# Editing a minibinder against a Porphyromonas CinA domain protein

The target is the competence/damage-inducible protein CinA domain protein from Porphyromonas.

Target sequence: MDNPVISELAKLLTERGLTLATAESCTGGTIASALTHCPGTSTFFRGSVVAYQNDIKIRLLGVSQADIESHTVVSEPVARSMAVGVCRLLDANIGIATTGIAGPSGGSDLVPVGTVWIALVIGEDTFAHCLHLSGTREEVIAQATDQALLTIFDLCKNKL

Starting binder sequence: GIEEAIDYFARLLEELLRELEENPEDYREIIKEYEDKFFVMMASFRKELKEMKENGEPAEEVREFREVLNSLETRFFVKISLYEHEMRRRAQ

Structure prediction before any mutation:
């Protein structure tokens, strides 16, 4: 079965001549994978950066070391920088970023397992929000992917 | 369950939007208040979800409820984000 969110997103972006890029950390490429499973994705999808390590986020996406140190890598400022950076790097109109703790380890009291920041850039506007997901590592990744796609669709529908 | 969560979310969102319309100058405080209310609501439903898993409810039903709760969280914060963005634009 085709994913209806992706199908509707593809129609919206293609009709407007807009492009999308993804910057993925905890989701590890699953957003890009979900997008490319739908035929015709090449009309709007520019590509993805899997920025799994901090230095990759800094070097490729322009995340500041200071933001990582002050707010942790799983944070609003880092997610926003990742989304802005991937748009610049891949020359895309829209960029989405995910950074979070899929588990089962790696969480803390401040950033528990299941915390995922999602940020989206549309033109000059940037949006971000935090999800509180549960389940196994694989379930958290799948949930984050689904909610990232929903975020793209909802924000694009309301802004475009 | 699912219907209760959706109904509660709809009422909470309606109250939020009404308060924002009536008191736009206080939107930061109103949003903070409703974020706290939303957090309490979600904590209650997530506890219910955990109990369903522990009681051995069908995996499909547990998965469906979890997906609904995640989507409500996304939609709540998307709505908040759009409103805050608009208010900052108007202040410029």
């Amino acid at each position: 079965m085709d994913n209806p969110v992706i199908s509707e997103l593809a129609k919206l972006l293609t009709e407007r001549g807009l492009t999308l890029a993804t910057a993925e950390s905890c989701t590890g490429g699953t957003i890009a994978s979900a997008l490319t499973h739908c035929p015709g994705t090449s009309t709007f999808f520019r590509g993805s950066v899997v920025a799994y390590q901090n230095d990759i986020k800094i070097r490729l996406l322009g995340v500041s070391q200071a933001d990582i140190e002050s707010h942790t890598v799983v944070s609003e400022p880092v997610a926003r920088s990742m989304a802005v950076g991937v748009c610049r790097l891949l020359d895309a109109n829209i960029g989405i970023a995910t950074t979070g703790i899929a588990g089962p380890s790696g969480g803390s009291d401040l950033v528990p397992v299941g915390t995922v920041w999602i940020a989206l850039v549309i033109g000059e506007d940037t949006f971000a929000h935090c999800l509180h997901l549960s389940g196994t590592r694989e379930e958290v990744i799948a949930q984050a992917t689904d909610q990232a796609l929903l975020t793209i669709f909802d924000l694009c529908k309301n802004k475009l | 369950g699912i219907e209760e969560a959706i109904d509660y979310f709809a009422r909470l969102l309606e109250e939020l939007l009404r308060e924002l319309e009536e008191n736009p100058e206080d939107y930061r405080e109103i949003i903070k208040e409703y974020e706290d209310k939303f957090f309490v609501m979600m904590a209650s439903f997530r506890k219910e979800l955990k109990e369903m898993k522990e009681n051995g409810e069908p995996a499909e039903e547990v998965r469906e409820f979890r997906e609904v709760l995640n989507s409500l969280e996304t939609r709540f914060f998307v709505k908040i984000s759009l409103y805050e963005h608009e208010m900052r634009r108007r202040a410029q």

All structures and binding outcomes here are computed predictions, and none has been checked by experiment.

## L82T

Q: What happens when Leu82, on the binder's third helix, becomes threonine?

A: Predicted affinity falls sharply. Leu82 rests against Leu155, Asn158 and Lys159 at the end of a target helix. With threonine, the binder has no reliable modelled position on the target, so there are no new contacts to inspect. Threonine is shorter and more polar, and probably cannot cover this patch as leucine does. The starting design remains the parent sequence.

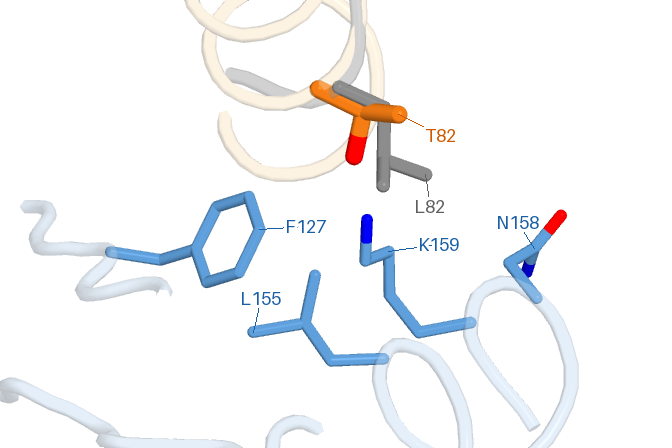
L82T is shown with the variant laid onto the earlier pose, the old side chain in gray, the new one in orange, and target Phe127, Leu155, Asn158 and Lys159 in blue. Here and below, any dashes link polar atoms that lie close in one sampled model; a bond that most other predictions lack is treated as absent in the text.

## R66Y

Q: How does tyrosine fare in place of Arg66, earlier in the same binder helix?

A: The edit is predicted to diminish binding. Arg66 forms a salt bridge with target Glu139 and lies against Gln143. Tyr66 keeps the Gln143 contact and hydrogen bonds to target Asp146, but has no charge to offer Glu139.

The binder also shifts. Its Lys53 takes over the pairing with Glu139 and its Phe39 meets target His132, while hydrogen bonds from binder Arg46, Asn70 and Ser71 are lost. The new contacts apparently do not repay the old ones, and Arg66 stays.

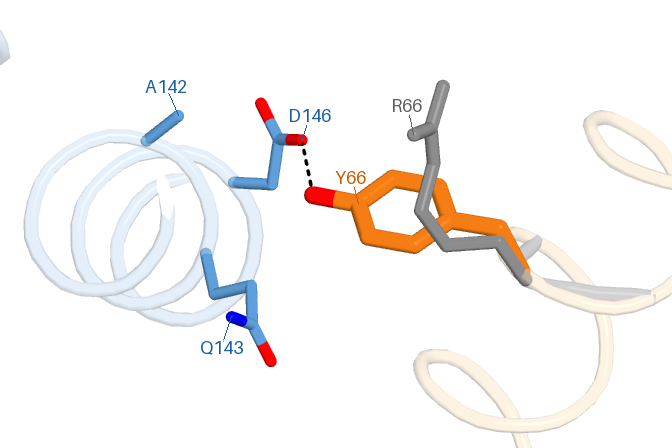
R66Y is shown near target Ala142, Gln143 and Asp146, with the old binder laid onto the new pose.

## R66K

Q: And what if position 66 holds lysine, which is positively charged like arginine?

A: This variant is predicted to bind more weakly. Lys66 hydrogen bonds to the backbone of Ser134 in a target loop, giving up both the Glu139 salt bridge and the Gln143 contact. Charge alone seems insufficient: arginine's longer reach and broad guanidinium group may be what engage Glu139. The parent sequence is unchanged.

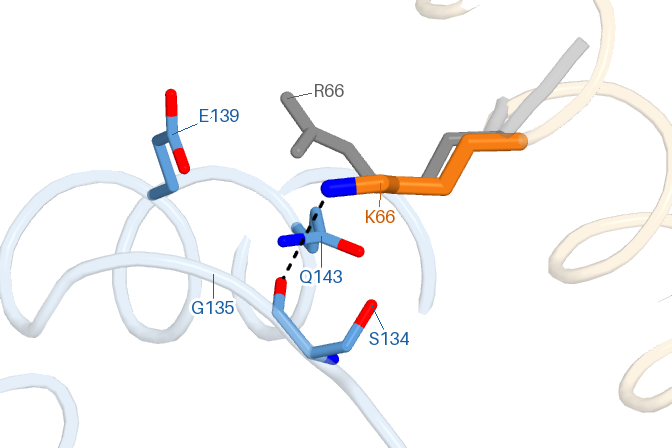
R66K is shown with target Ser134, Gly135, Glu139 and Gln143.

## R46L

Q: What follows from replacing Arg46, on the binder's second helix, with leucine?

A: R46L is expected to reduce affinity. Arg46 leans on His132 in a target strand and hydrogen bonds to its backbone. Leucine cannot donate a side-chain hydrogen bond and makes no lasting contact with the target. Elsewhere, binder Ser71 loses its bond to target Gln147, and binder Arg88 comes near the like charge of target Arg80. Any of these could contribute, and the edit is dropped.

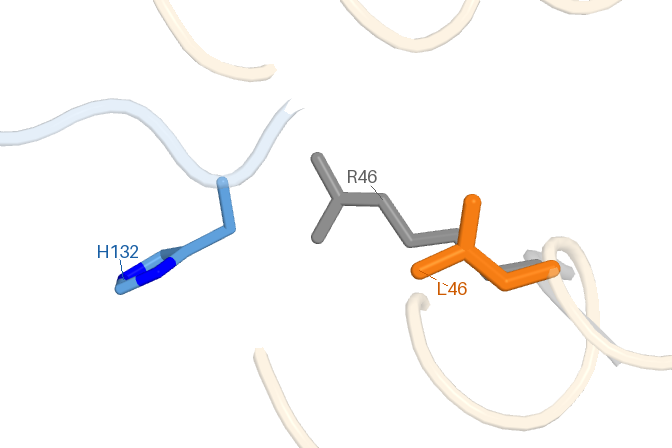
R46L is shown beside target His132.

## S71Y

Q: Serine and tyrosine both carry a hydroxyl, so what does exchanging them at binder position 71 do?

A: Predicted affinity falls steeply. Ser71, in the third helix, hydrogen bonds to Gln147 on the target helix, whereas the tyrosine variant finds no convincing bound arrangement. A plausible reading is that the ring needs more room than this spot offers and holds its hydroxyl too far out. The parent sequence keeps serine.

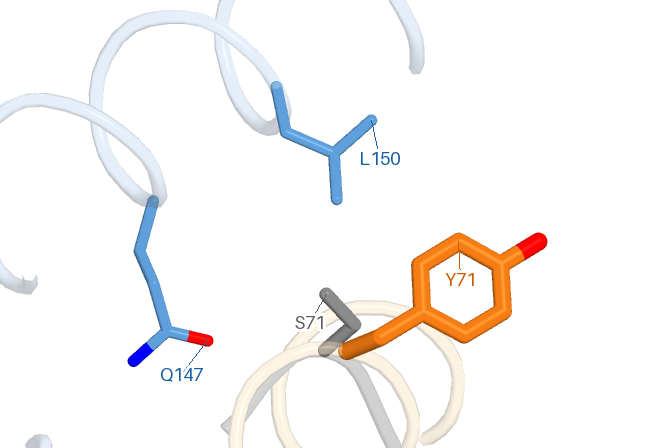
S71Y is shown with target Gln147 and Leu150.

## E67N and S71T

Q: What comes of changing binder Glu67 to asparagine and Ser71 to threonine together?

A: The pair is predicted to boost binding. Glu67, also in the third helix, sits near target Asp146, where the negative charges should repel. Neutral Asn67 removes that conflict and only grazes Gln147. Thr71 preserves the hydrogen bond to Gln147 and, with its extra methyl group, also meets target Leu150.

Both changes make chemical sense, but neither can claim the gain alone. This variant becomes the parent sequence.

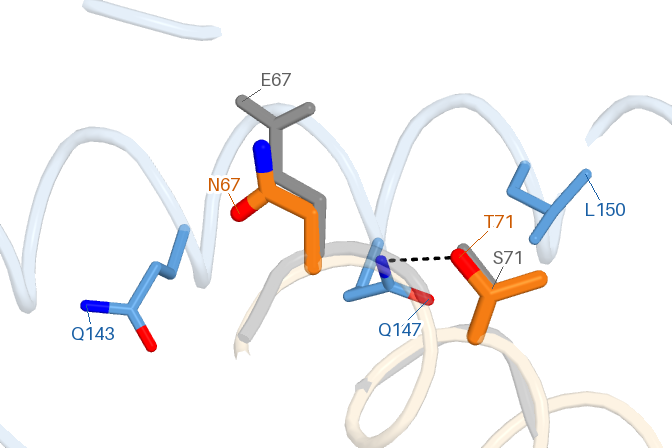
E67N and S71T are shown with target Gln143, Gln147 and Leu150.

## R66Y and H85Y

Q: How does the new parent sequence respond to tyrosines at both 66 and 85?

A: The variant is predicted to bind more weakly. Tyr66 contacts target Ser134 and Gln143 and hydrogen bonds to the Ser134 backbone, but the Glu139 salt bridge is gone. Late in the third helix, His85 lies against target Asp125 and Phe127 and hydrogen bonds to Asp125. Tyr85 does the same and adds a bond to Lys159.

Binder Asn67 gains a bond to Gln143, while Thr71 loses Leu150 and Leu82 loses Phe127 and Lys159. Given its earlier result alone, R66Y is the likelier cause. Neither edit is kept.

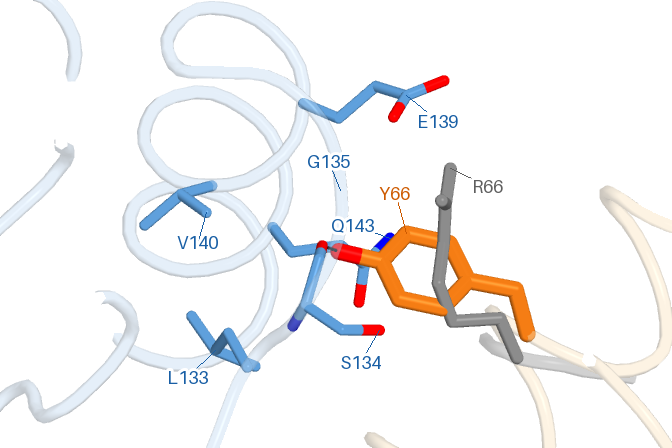
R66Y is shown with target Leu133, Ser134, Gly135, Glu139, Val140 and Gln143.

## N70H and R75K

Q: What is the effect of histidine at 70 combined with lysine at 75, both in the binder's third helix?

A: Together they are expected to reduce affinity greatly. Asn70 sits against target Leu133 and Gln147 and hydrogen bonds to Gln143; His70 retains all of this and lies more fully against Gln143. Lys75 preserves Arg75's salt bridge to target Asp154 but loses its contact with Leu150. Binder Arg66 also lets go of Gln143.

These modest changes do not explain so large a predicted loss, and the blame cannot be divided. The parent sequence stands.

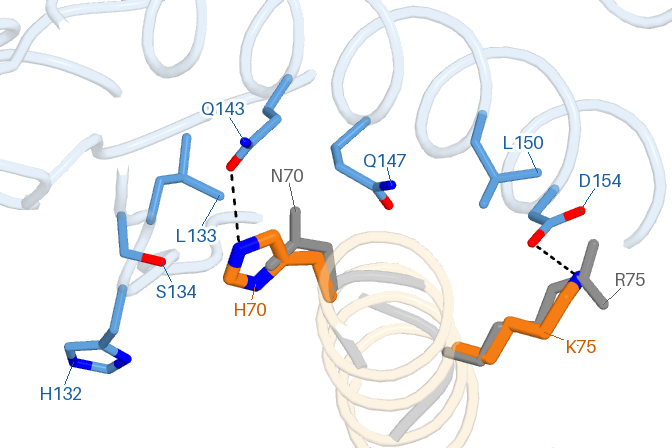
N70H and R75K are shown with target His132, Leu133, Ser134, Gln143, Gln147, Leu150 and Asp154.

## N70D and V78R

Q: What if binder Asn70 becomes aspartate while Val78, two turns along the helix, becomes arginine?

A: The edits are predicted to diminish binding severely. No dependable pose emerges to compare with the parent sequence, where Asn70 lies by target Leu133 and Val78 by Leu155. Each edit puts a charge beside a leucine, and shielding a charge from water is costly. Either or both could be responsible, and both are discarded.

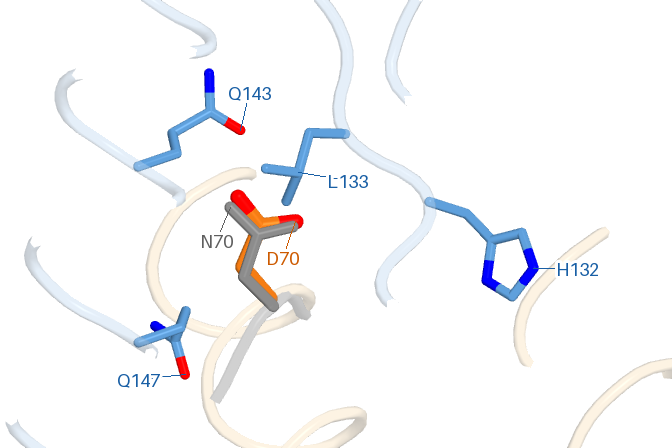
N70D is shown near target His132, Leu133, Gln143 and Gln147, with the variant laid onto the earlier pose.

## R46Y and V78L

Q: How does the binder do with tyrosine at 46 and leucine at 78?

A: Predicted affinity falls. Leu78 keeps valine's contact with target Leu155 and extends to His129 and Thr151. Tyr46, however, loses arginine's bond to the His132 backbone and finds no stable partner.

Binder Glu73 also loses its backbone bond and packing with His132, and binder Phe77 comes away from His129. The binder's hold on this target strand seems to loosen, though either edit could be the cause. Neither is carried forward.

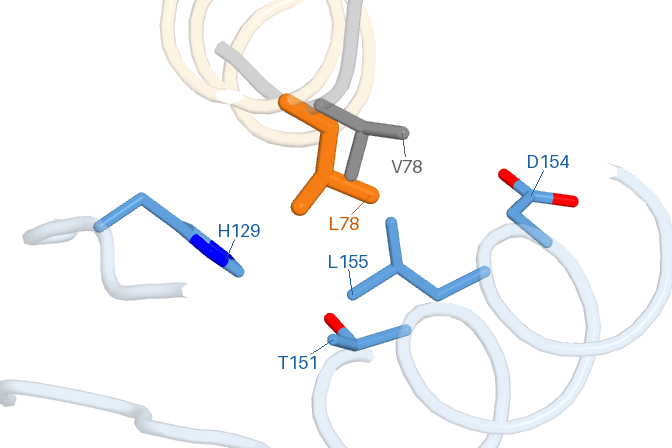
V78L is shown with target His129, Thr151, Asp154 and Leu155.

## N67W

Q: What does tryptophan do in place of binder Asn67?

A: Predicted affinity is essentially unchanged. Asn67 only skims target Gln147, and Trp67 makes similarly faint contact with Asp146, Gln147 and Leu150. The position appears to lie at the rim of the interface, where a large ring fits without contributing much. Asn67 stays.

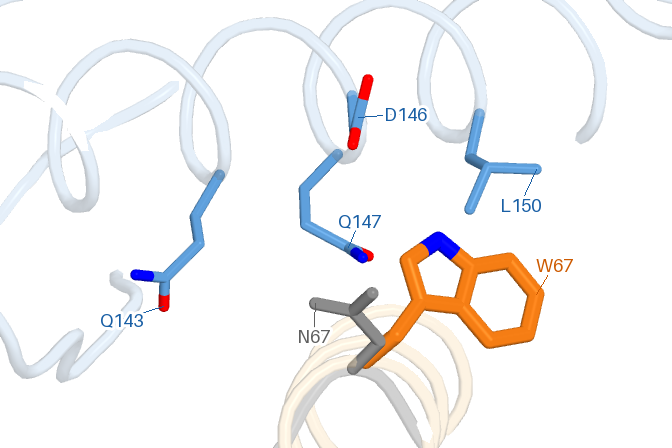
N67W is shown with target Gln143, Asp146, Gln147 and Leu150.

## T71M and L82M

Q: What happens with methionine at both binder positions 71 and 82?

A: This combination is expected to reduce affinity. Met71 still meets target Leu150 but lacks threonine's hydroxyl for bonding to Gln147. Met82 keeps Leu155 and Asn158 while losing leucine's contacts with Phe127 and Lys159. Binder Asn70 also parts from Leu133. Flexible methionine may fit either site less well, but the effects cannot be separated. The parent sequence is retained.

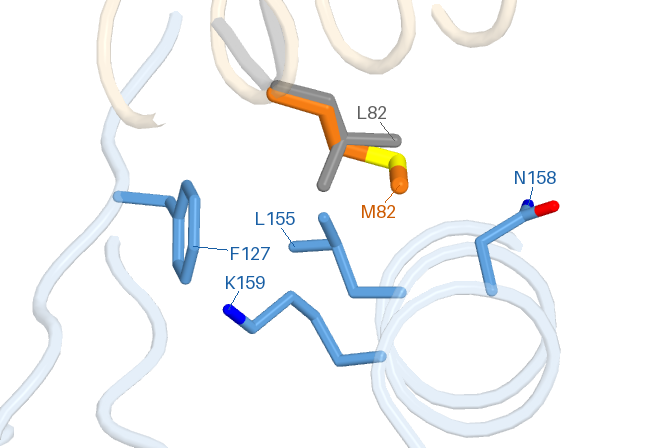
L82M is shown with target Phe127, Leu155, Asn158 and Lys159.

## N70P

Q: What does proline do at position 70, within the binder's third helix?

A: N70P is expected to enhance affinity. Pro70 keeps the contacts with target Leu133 and Gln147 but gives up asparagine's hydrogen bond to Gln143. Binder His85 gains a bond to Lys159, and Arg66 now lies against Glu139 instead of Gln143. Thr71 loses Leu150, and Leu82 loses Phe127.

Proline often disrupts helices, and these exchanges do not clearly account for the gain. Its compact, nonpolar ring may suit Leu133, or it may subtly reshape the helix. This variant becomes the parent sequence.

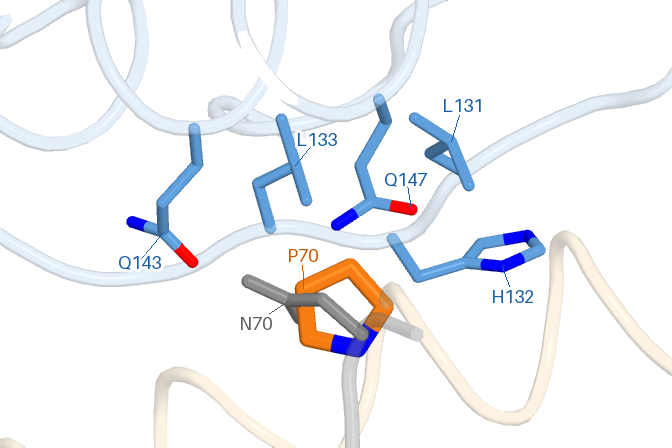
N70P is shown with target Leu131, His132, Leu133, Gln143 and Gln147.

## N67W with Pro70

Q: How does tryptophan at 67 behave in the parent sequence that carries Pro70?

A: Predicted binding stays about level. Asn67 here just brushes target Gln143, whereas Trp67 lies against Ala142 and Gln143 and hydrogen bonds to Asp146. Binder Arg66 picks up Ser134, Gly135 and Gln143 while losing its packing against Glu139. Added contacts at the rim seem to bring no net benefit, so the edit is not kept.

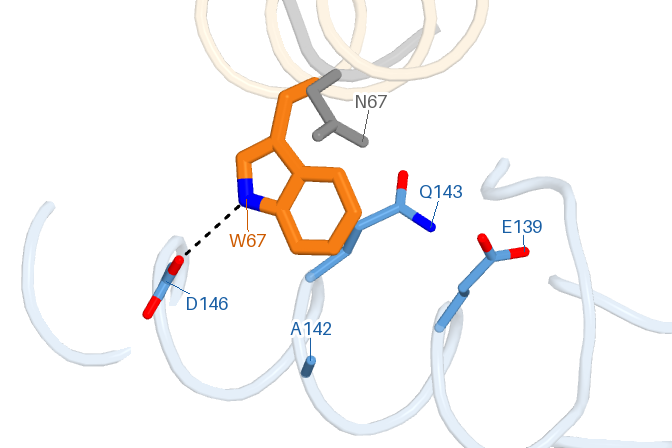
N67W is shown with target Glu139, Ala142, Gln143 and Asp146.

## H85Y

Q: What does tyrosine at binder position 85 do on its own?

A: The variant is predicted to bind about as tightly as the parent sequence. Both rings rest on target Asp125 and Phe127 and hydrogen bond to Asp125 and Lys159. Tyr85 also packs against Lys159, but binder Leu82 loses that contact, so the exchange may simply cancel. This fits the suspicion that R66Y drove the earlier paired result. His85 stays.

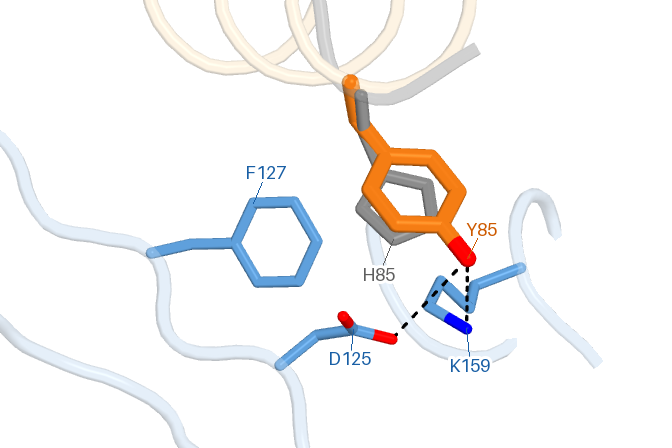
H85Y is shown with target Asp125, Phe127 and Lys159.

## The final design

The best design carries E67N, N70P and S71T. It has a confidently modelled interface and is predicted to bind far more tightly than the starting design.

Final binder sequence: GIEEAIDYFARLLEELLRELEENPEDYREIIKEYEDKFFVMMASFRKELKEMKENGEPAEEVREFRNVLPTLETRFFVKISLYEHEMRRRAQ

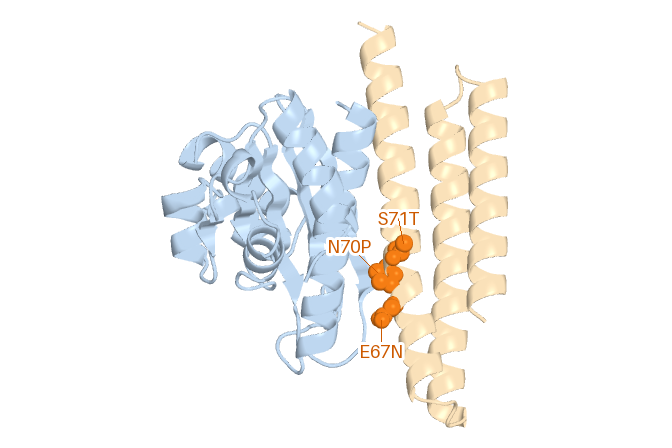
The final complex is shown with the target in pale blue, the binder in pale orange, and the side chains that differ from the start as orange spheres.

## What this target wants

The predictions favor a binder whose third helix lies along both a target helix and the neighboring strands. At one end, they favor arginine at 66, paired with target Glu139, over lysine or tyrosine. Neutral asparagine and tryptophan do equally well at 67, where glutamate brings a like charge close to Asp146.

In the middle, they favor proline at 70 against target Leu133 and a small hydroxyl-bearing residue at 71 for Gln147. Binder Glu73 bonds to His132, Thr74 bonds to His129 and Gln147, and Phe77 rests on His129, though none of these was varied. Binder Arg75 pairs with Asp154 and covers Leu150.

At the far end, the favored design sets nonpolar Val78 and Leu82 against target Leu155, Ser81 against Phe127, and a hydrogen-bonding ring, histidine or tyrosine, at 85 beside Asp125 and Lys159.

The predictions argue against threonine at 82, tyrosine at 71 and replacing Arg46, even though that arginine is not among the final contacts. They also disfavor N70H with R75K, N70D with V78R, and T71M with L82M, each judged only as a pair.